The target is a cupin type-2 domain-containing protein from Micromonosporaceae.

Target sequence: MRIMTYPVEQGRDITDFGSSGVKFCPLTRIGRGGVAVMHVAAGGEIGRHPATVDQLFVVVAGRGSVCGHDGVWEPIATGKAAFWAAGEEHTTRADEPLVAVVIEVSQETVANHPAS

Starting minibinder: MRIYEFKGNLEGMVRDLRDVLRENGIDLSPEDLRAIAQAMFEVMPRVSDLGLTPEELREAADEAVDELSRESQ

This is the structural model for those sequences.
């Protein structure tokens, strides 16, 4: 018997921003942010909204499309990730059932080391 | 918006994730990387086909992060 920690049935439905077919499974906190798993049903959408903090959206199953502030849609699928900066408007649409690991991190104090 | 492609297998995906985050100014601790790796491994269809228990998945995530930490020494 397989035991899956983050099944879609345990997710919270998300209807914010006109979203449809979206379940959100919070996992844990990391530093000053968090990790969650999102499930988007085929034909579903995470509606357009600004990222609260820097966000990496890692697709681990399925495929769809994403766009950022410029409104240009890009294909996304298993093995790809989209990065959205804090404040960036973004949207996700699923063509097939899509599962993503979402990493949100607030980086108020970390500056890049000076370029050599 | 930036789009990245992860080309590694299990451990390689953790390296790719760390590298992508570092490229965007985010440097996670090994403990935080482990939490992310465990979540990714638990939901990936290829990994679920292996029939691993949650404990075995956690151990695989630990090993991947430990390997990255050794490389950074």
């Amino acid at each position: 018997m397989r035991i899956m920690t983050y099944p879609v049935e345990q997710g919270r439905d998300i209807t914010d921003f006109g979203s449809s077919g979206v379940k959100f499974c919070p996992l844990t906190r990391i530093g000053r942010g968090g990790v969650a798993v999102m499930h988007v049903a085929a034909g579903g959408e995470i509606g357009r909204h600004p990222a609260t903090v820097d966000q990496l959206f890692v697709v681990v199953a399925g495929r769809g499309s994403v766009c950022g502030h410029d409104g240009v849609w890009e294909p996304i699928a298993t093995g790809k990730a989209a990065f959205w900066a804090a404040g960036e408007e973004h949207t996700t649409r699923a063509d097939e059932p899509l599962v993503a690991v979402v990493i949100e991190v607030s980086q108020e104090t970390v500056a890049n080391h000076p370029a050599s | 918006m930036r789009i990245y492609e992860f080309k590694g297998n299990l451990e390689g995906m953790v390296r790719d994730l760390r590298d992508v985050l570092r490229e965007n100014g985010i440097d996670l601790s090994p403990e935080d990387l482990r939490a992310i790796a465990q979540a990714m491994f638990e939901v990936m269809p290829r990994v679920s086909d292996l029939g691993l228990t949650p404990e075995e998945l956690r151990e695989a995530a630990d090993e991947a992060v430990d390997e990255l930490s050794r490389e950074s020494q």

Every structure and binding outcome here is a computational estimate, and none has been measured.

Q: Is the p.Gly25Gln, p.Asp32Met, p.Leu50Pro variant worth pursuing for binding?

A: No, it is predicted to bind far worse than the starting design, our first incumbent. In the binder's second helix, Met32 still rests against target Ile30 but cannot make aspartate's hydrogen bond to the target's Gly31 backbone. Loop residue 25 loses its faint contacts, and Pro50, off the interface, may strain the third helix.

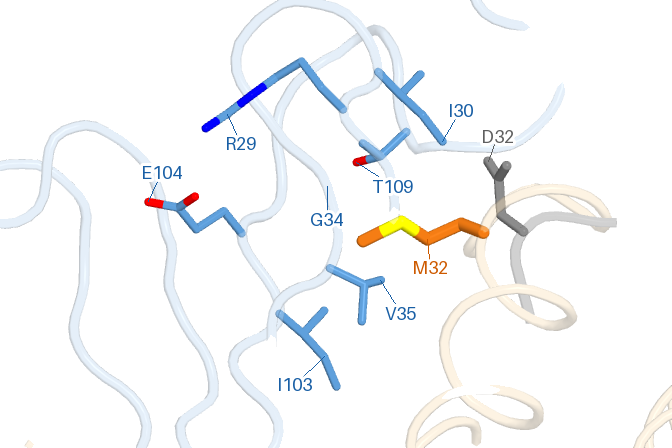
Binder p.Asp32Met near target Ile30 and Gly34, with the old side chain gray, the new one orange and target residues blue. Dashes in these pictures mark polar contacts in a single prediction; a bond that most other predictions lack is treated as absent in the text.

Q: How do p.Met1Leu, p.Glu5Asp and p.Asn24Asp alter the interaction?

A: The predicted interaction is greatly diminished, with no reliable docking. The binder's Met1 normally nestles among target Val66, Ala82 and Trp84, where branched leucine may fit poorly. Binder Glu5 and Asn24 had leaned on target Lys80 and Phe83, so the blame could be shared.

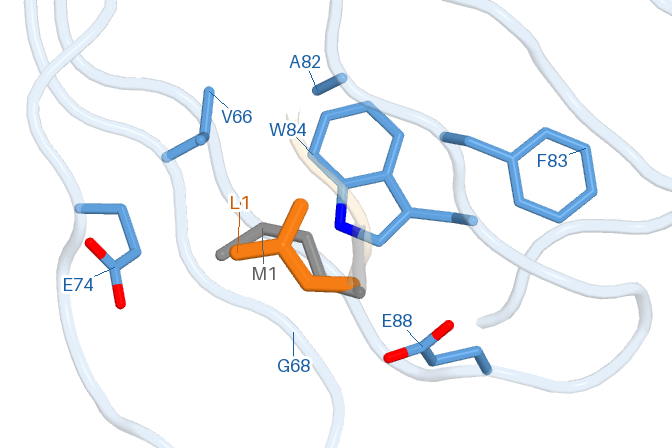
Binder p.Met1Leu beside target Val66, Ala82 and Trp84.

Q: Could you say whether p.Tyr4Trp, p.Asn24Val and p.Ile26Glu are favourable together?

A: No, they are predicted to be unfavourable. Binder Trp4 and Val24 both touch target Phe83, but loop residue 26 loses that contact and brings a negative charge near target Asp54, probably causing repulsion. The binder's Asp32 hydrogen bond also disappears.

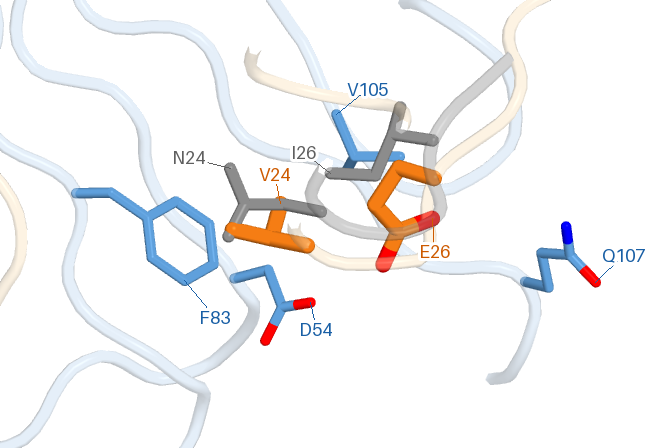
Binder p.Ile26Glu and p.Asn24Val near target Asp54, Phe83 and Val105.

Q: Is the p.Gly25Leu, p.Asp27Ser, p.Ile36Phe variant worth pursuing?

A: No, its modelled binding is much worse. The loop substitutions hardly meet the target. In the second helix, Phe36 trades target Ile30 and Val35 for Val101, keeping Ile103. The ring may wedge the binder out of position, since its Leu21 leaves target Leu56 and its Asp32 loses the hydrogen bond.

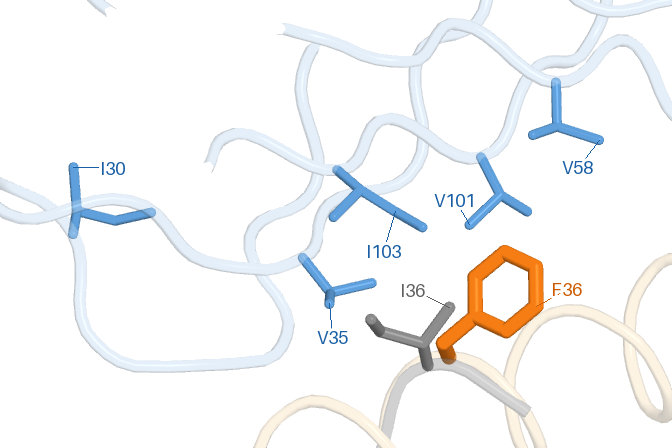
Binder p.Ile36Phe among target Ile30, Val35, Val101 and Ile103.

Q: What do p.Arg2Tyr, p.Phe6Ser and p.Leu17Met do to the interaction?

A: They sharply diminish it in the prediction, leaving no trustworthy complex. Binder Arg2 and Phe6 pair backbone to backbone with the target, and Phe6 also covers target Val58 and Ala81, which small, polar serine is unlikely to manage. Leu17, in the first helix, had only grazed the target.

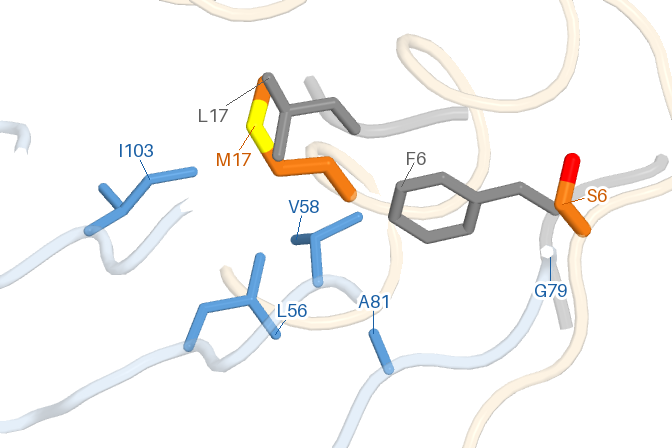
Binder p.Phe6Ser and p.Leu17Met near target Leu56, Val58 and Ala81.

Q: Are p.Ile36Ala, p.Glu42Leu and p.Ser48His favourable for binding?

A: Yes, they are predicted to be favourable, and this variant becomes the incumbent. Ala36 only brushes isoleucine's former partners, while binder Ala39 gains target Val35, so the second helix may sit more snugly. Leu42 shifts from target Tyr6 to Thr5, adding a backbone hydrogen bond, and His48 just reaches target Met4. No substitution can be credited alone.

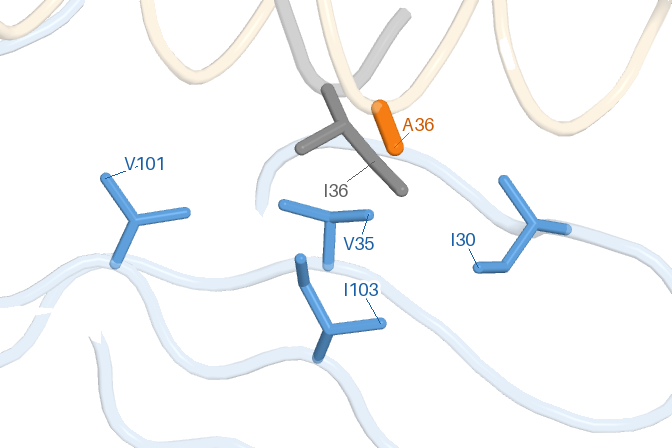
Binder p.Ile36Ala facing target Ile30, Val35 and Ile103.

Q: Is the p.Leu17Ile, p.Asn24Ile, p.Ala39Asn variant worth pursuing?

A: No, it is expected to bind far worse. Both isoleucines keep their target partners, but Asn39 moves from target Val35 to Leu27, and binder residues 21, 26 and 32 lose contacts. A larger, polar group may disturb this close, greasy fit.

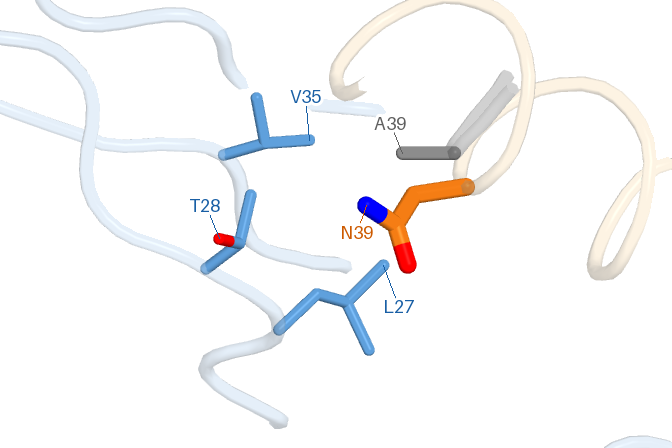
Binder p.Ala39Asn beside target Leu27 and Val35.

Q: How do p.Ile3Trp, p.Phe6Val and p.Met40Val alter the interaction?

A: The computed interaction is greatly diminished, and no placement is convincing. Valine is hydrophobic but perhaps too short to replace the binder's Phe6 over target Val58. Bulky Trp3 beside target Ala82, or helix-disfavouring Val40 near target Val101, could also contribute.

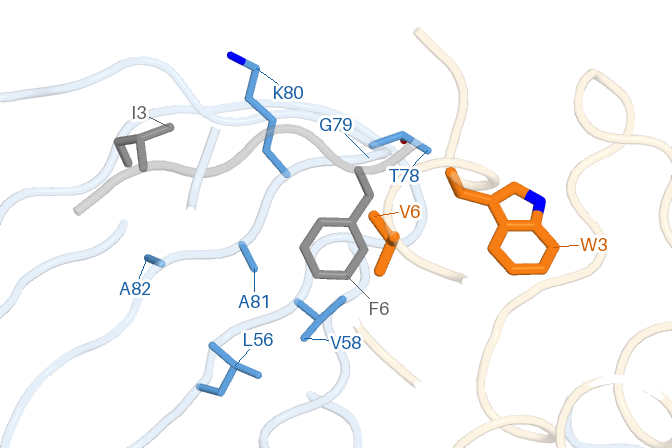
Binder p.Phe6Val and p.Ile3Trp near target Val58, Ala81 and Ala82.

Q: Would p.Glu5Thr, p.Gln38Phe and p.Ala60Ile be favourable?

A: Yes, the prediction is favourable, and all three join the incumbent. Binder Thr5 hydrogen-bonds to target Lys80, which glutamate merely lay against, and threonine generally suits strands. Helical Phe38 and Ile60 make no lasting target contact, though they might contribute through the binder's fold.

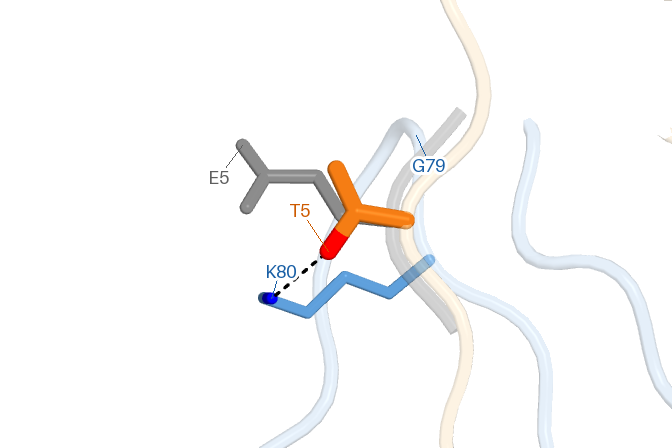
Binder p.Glu5Thr beside target Gly79 and Lys80.

Q: Is the p.Glu11Arg, p.Asn24Val, p.Asp27Arg variant worth pursuing?

A: No, it is predicted to bind worse. Neither arginine engages the target, and Val24 keeps target Phe83, but binder Ile26 slips off target Asp54 and Phe83. Asn24, late in the first helix, may help position the following loop.

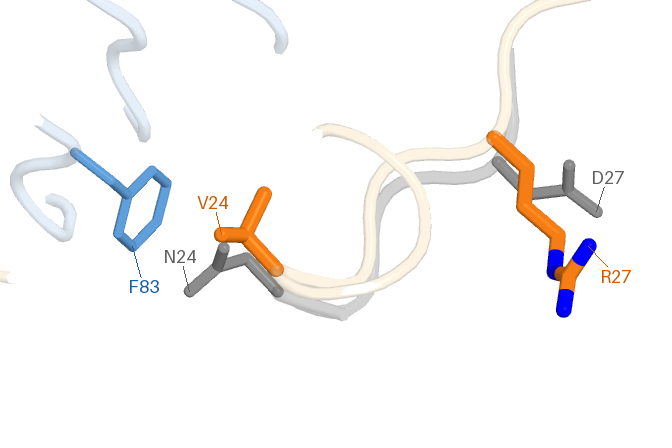
Binder p.Asn24Val and p.Asp27Arg, with target Phe83.

Q: What do p.Ile3Glu, p.Asn24Val and p.His48Lys do to the interaction?

A: They diminish the modelled interaction severely. The binder's strand loses a hydrophobic contact with target Ala82 and puts Glu3 beside target Glu74, a likely charge clash. Val24 again coincides with binder Ile26 losing contacts, while Lys48 stays clear of the target.

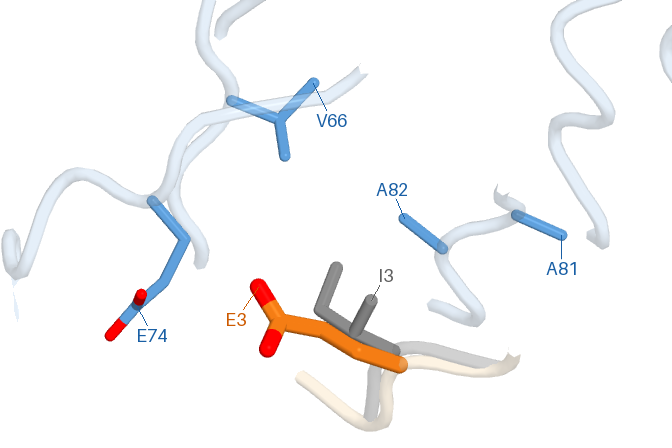
Binder p.Ile3Glu near target Glu74 and Ala82.

Q: Are p.Met1Trp, p.Arg2Ile and p.Phe6Asn favourable?

A: No, they are predicted to be highly unfavourable, yielding no dependable binding geometry. Tryptophan may overfill the niche of binder Met1, and Asn6 removes the ring covering target Val58. Residue 2 bonded to target Phe83 through its backbone, so its part is less clear.

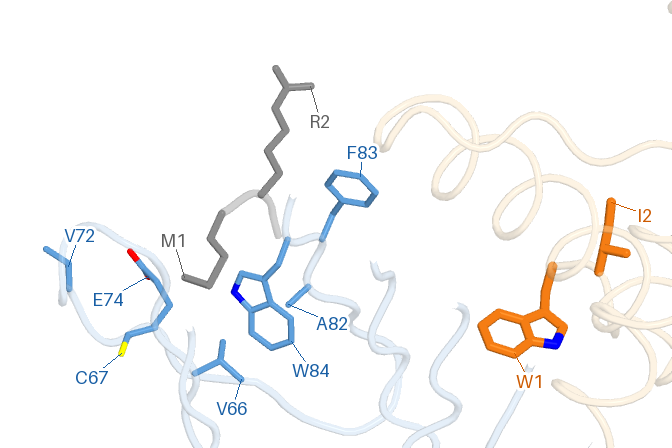
Binder p.Met1Trp and p.Arg2Ile, overlaid on the incumbent's pose, near target Val66, Phe83 and Trp84.

Q: Is the p.Ala35Val, p.Ala36Asn, p.Met40Lys variant worth pursuing?

A: No, predicted binding is far worse, and the docking is uncertain. All three lie in the binder's second helix, with Ala36 near target Val35 and Ile103 and Met40 on target Val101. Burying an amide and a charge against this hydrophobic sheet is probably costly.

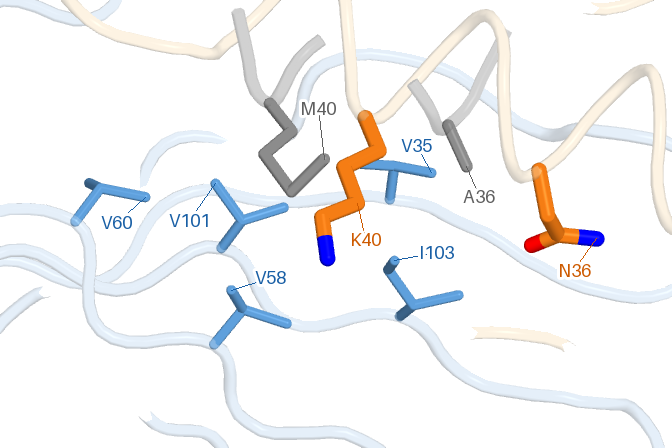
Binder p.Ala36Asn and p.Met40Lys facing target Val35, Val101 and Ile103.

Q: How do p.Leu21Val, p.Leu42Ala and p.Pro54Phe alter the interaction?

A: The predicted interaction is diminished. Binder Ala42 and Phe54, the latter in the fourth helix, both settle against target Met4. That apparently cannot offset shorter Val21 scarcely reaching target Leu56, binder Leu28 leaving target Ile30, and the loss of the binder's Asp32 hydrogen bond.

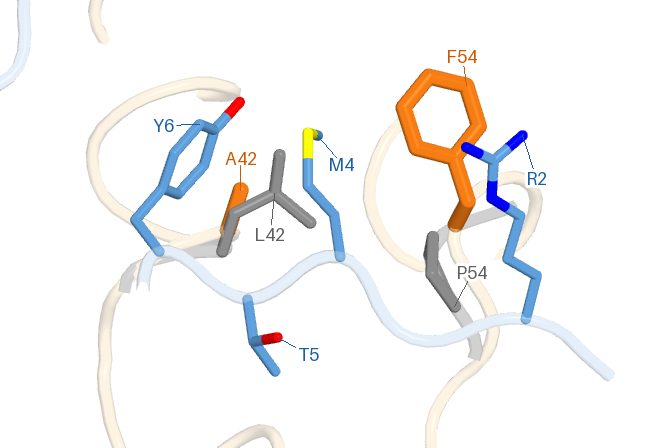
Binder p.Pro54Phe and p.Leu42Ala near target Met4 and Tyr6.

Q: Could p.Tyr4Trp, p.Asp32Leu and p.Val43Ala be favourable?

A: No, they are computed to be strongly unfavourable. Binder Trp4 adds target Phe83, and Ala43 adds target Tyr6 while keeping Val37. However, Leu32 cannot hydrogen-bond to target Gly31, and binder Leu28 leaves target Ile30, suggesting that this edge of the interface loosens.

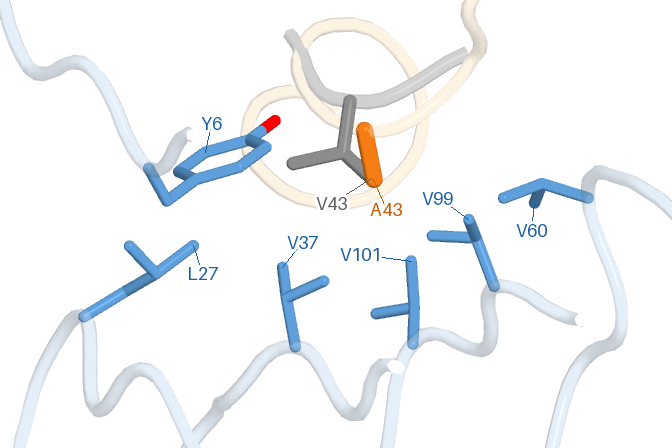
Binder p.Val43Ala near target Tyr6 and Val37.

Q: Is the p.Thr5Glu, p.Leu42Glu, p.His48Ser variant worth pursuing?

A: No, it is expected to bind worse. These reversions give up the hydrogen bond from binder Thr5 to target Lys80, and Glu42 and Ser48 only skim the target's N-terminus. At least one of the replaced residues seems useful, but this variant cannot say which.

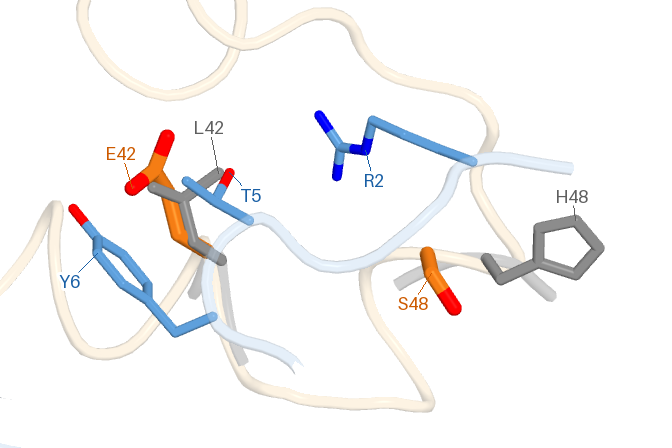
Binder p.Leu42Glu and p.His48Ser near target Arg2, Thr5 and Tyr6.

Q: What do p.Ala36Thr, p.Met40Leu and p.Leu57His do to the interaction?

A: They diminish it in the model. Binder Thr36 presses more firmly on target Val35 and Ile103, Leu40 keeps target Val101, and His57 is off the interface. Yet binder Leu17 and Pro45 lose target Ile103 and Ala61, so extra bulk at 36 may shift the fit.

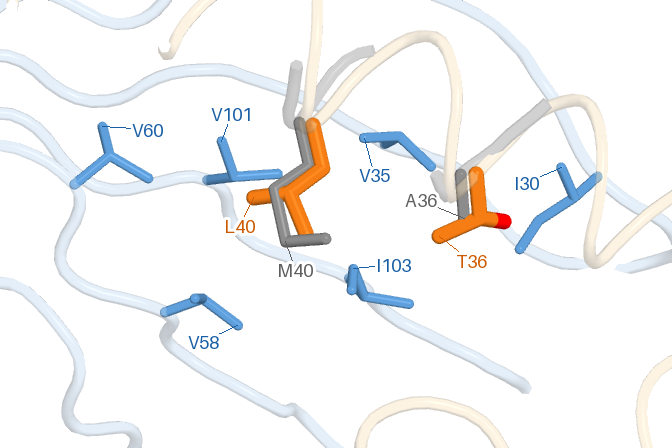
Binder p.Met40Leu and p.Ala36Thr facing target Val35, Val101 and Ile103.

Q: Are p.Tyr4Phe, p.Asp32Trp and p.Val43Trp favourable?

A: No, the prediction is very unfavourable. Binder Phe4 preserves the strand pairing, and Trp43 reaches beyond target Val37 to Tyr6, His39 and Val99. These gains may count for little when Trp32 forfeits the hydrogen bond to target Gly31 and binder Leu28 again leaves target Ile30.

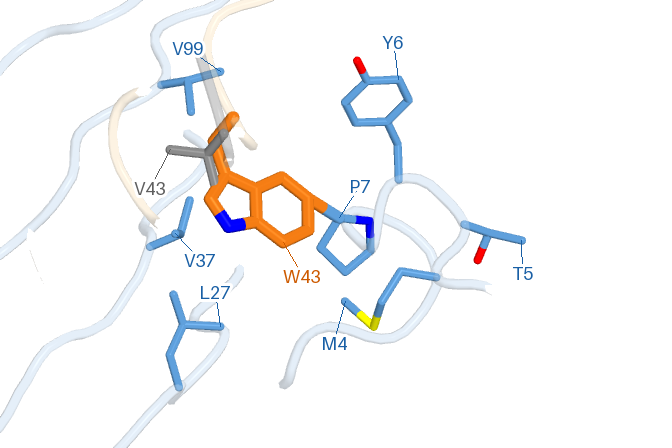
Binder p.Val43Trp among target Tyr6, Val37 and Val99.

Q: Is the p.Gly25Lys, p.Asp32Glu, p.Leu52Tyr variant worth pursuing?

A: Not for binding, which is predicted to be about unchanged, so the incumbent stays. Loop residues Lys25 and Tyr52 have no stable target partner. Binder Glu32 keeps both the contact with target Ile30 and the hydrogen bond to target Gly31, suggesting that the carboxylate matters more than side-chain length.

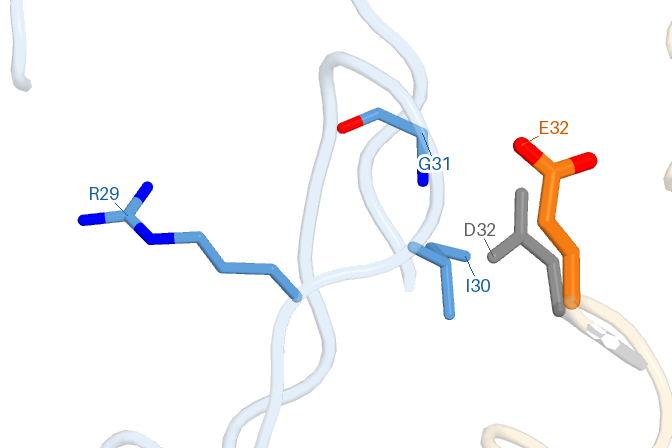
Binder p.Asp32Glu beside target Ile30 and Gly31.

The best design carries p.Glu5Thr, p.Ile36Ala, p.Gln38Phe, p.Glu42Leu, p.Ser48His and p.Ala60Ile. It has a confidently modelled interface and is predicted to bind far better than the start.

Final sequence: MRIYTFKGNLEGMVRDLRDVLRENGIDLSPEDLRAAAFAMFLVMPRVHDLGLTPEELREIADEAVDELSRESQ

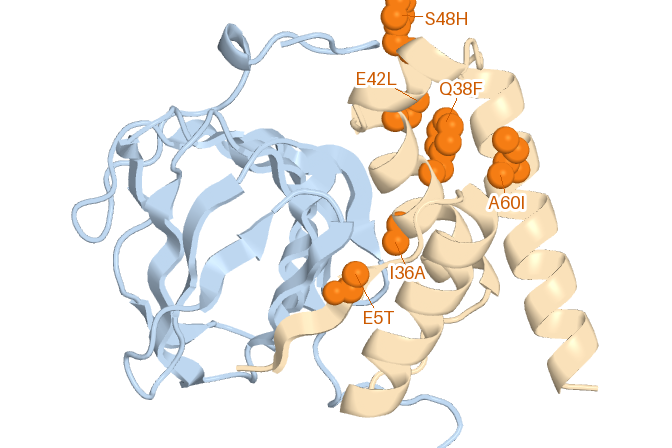
The final complex, with the target pale blue, the binder pale orange and side chains that differ from the start as orange spheres.

What does this target want? Substitutions always came in groups, so single-position lessons are inferences. The predictions favour a binder strand paired with target residues 79 to 83, with methionine at binder position 1, isoleucine at 3, hydrogen-bonding threonine at 5 and phenylalanine at 6. Over the target's hydrophobic sheet, they favour binder Leu17, Val20, Leu21, Ile26, Leu28, Met40 and Val43, with small alanines at 36 and 39. At the edges, they favour keeping binder Asn24 and a carboxylate at 32 to bond with target Gly31.

They disfavour acidic side chains beside target Asp54 or Glu74, polar or charged groups against the sheet, and bulk that gains local contacts while costing those elsewhere.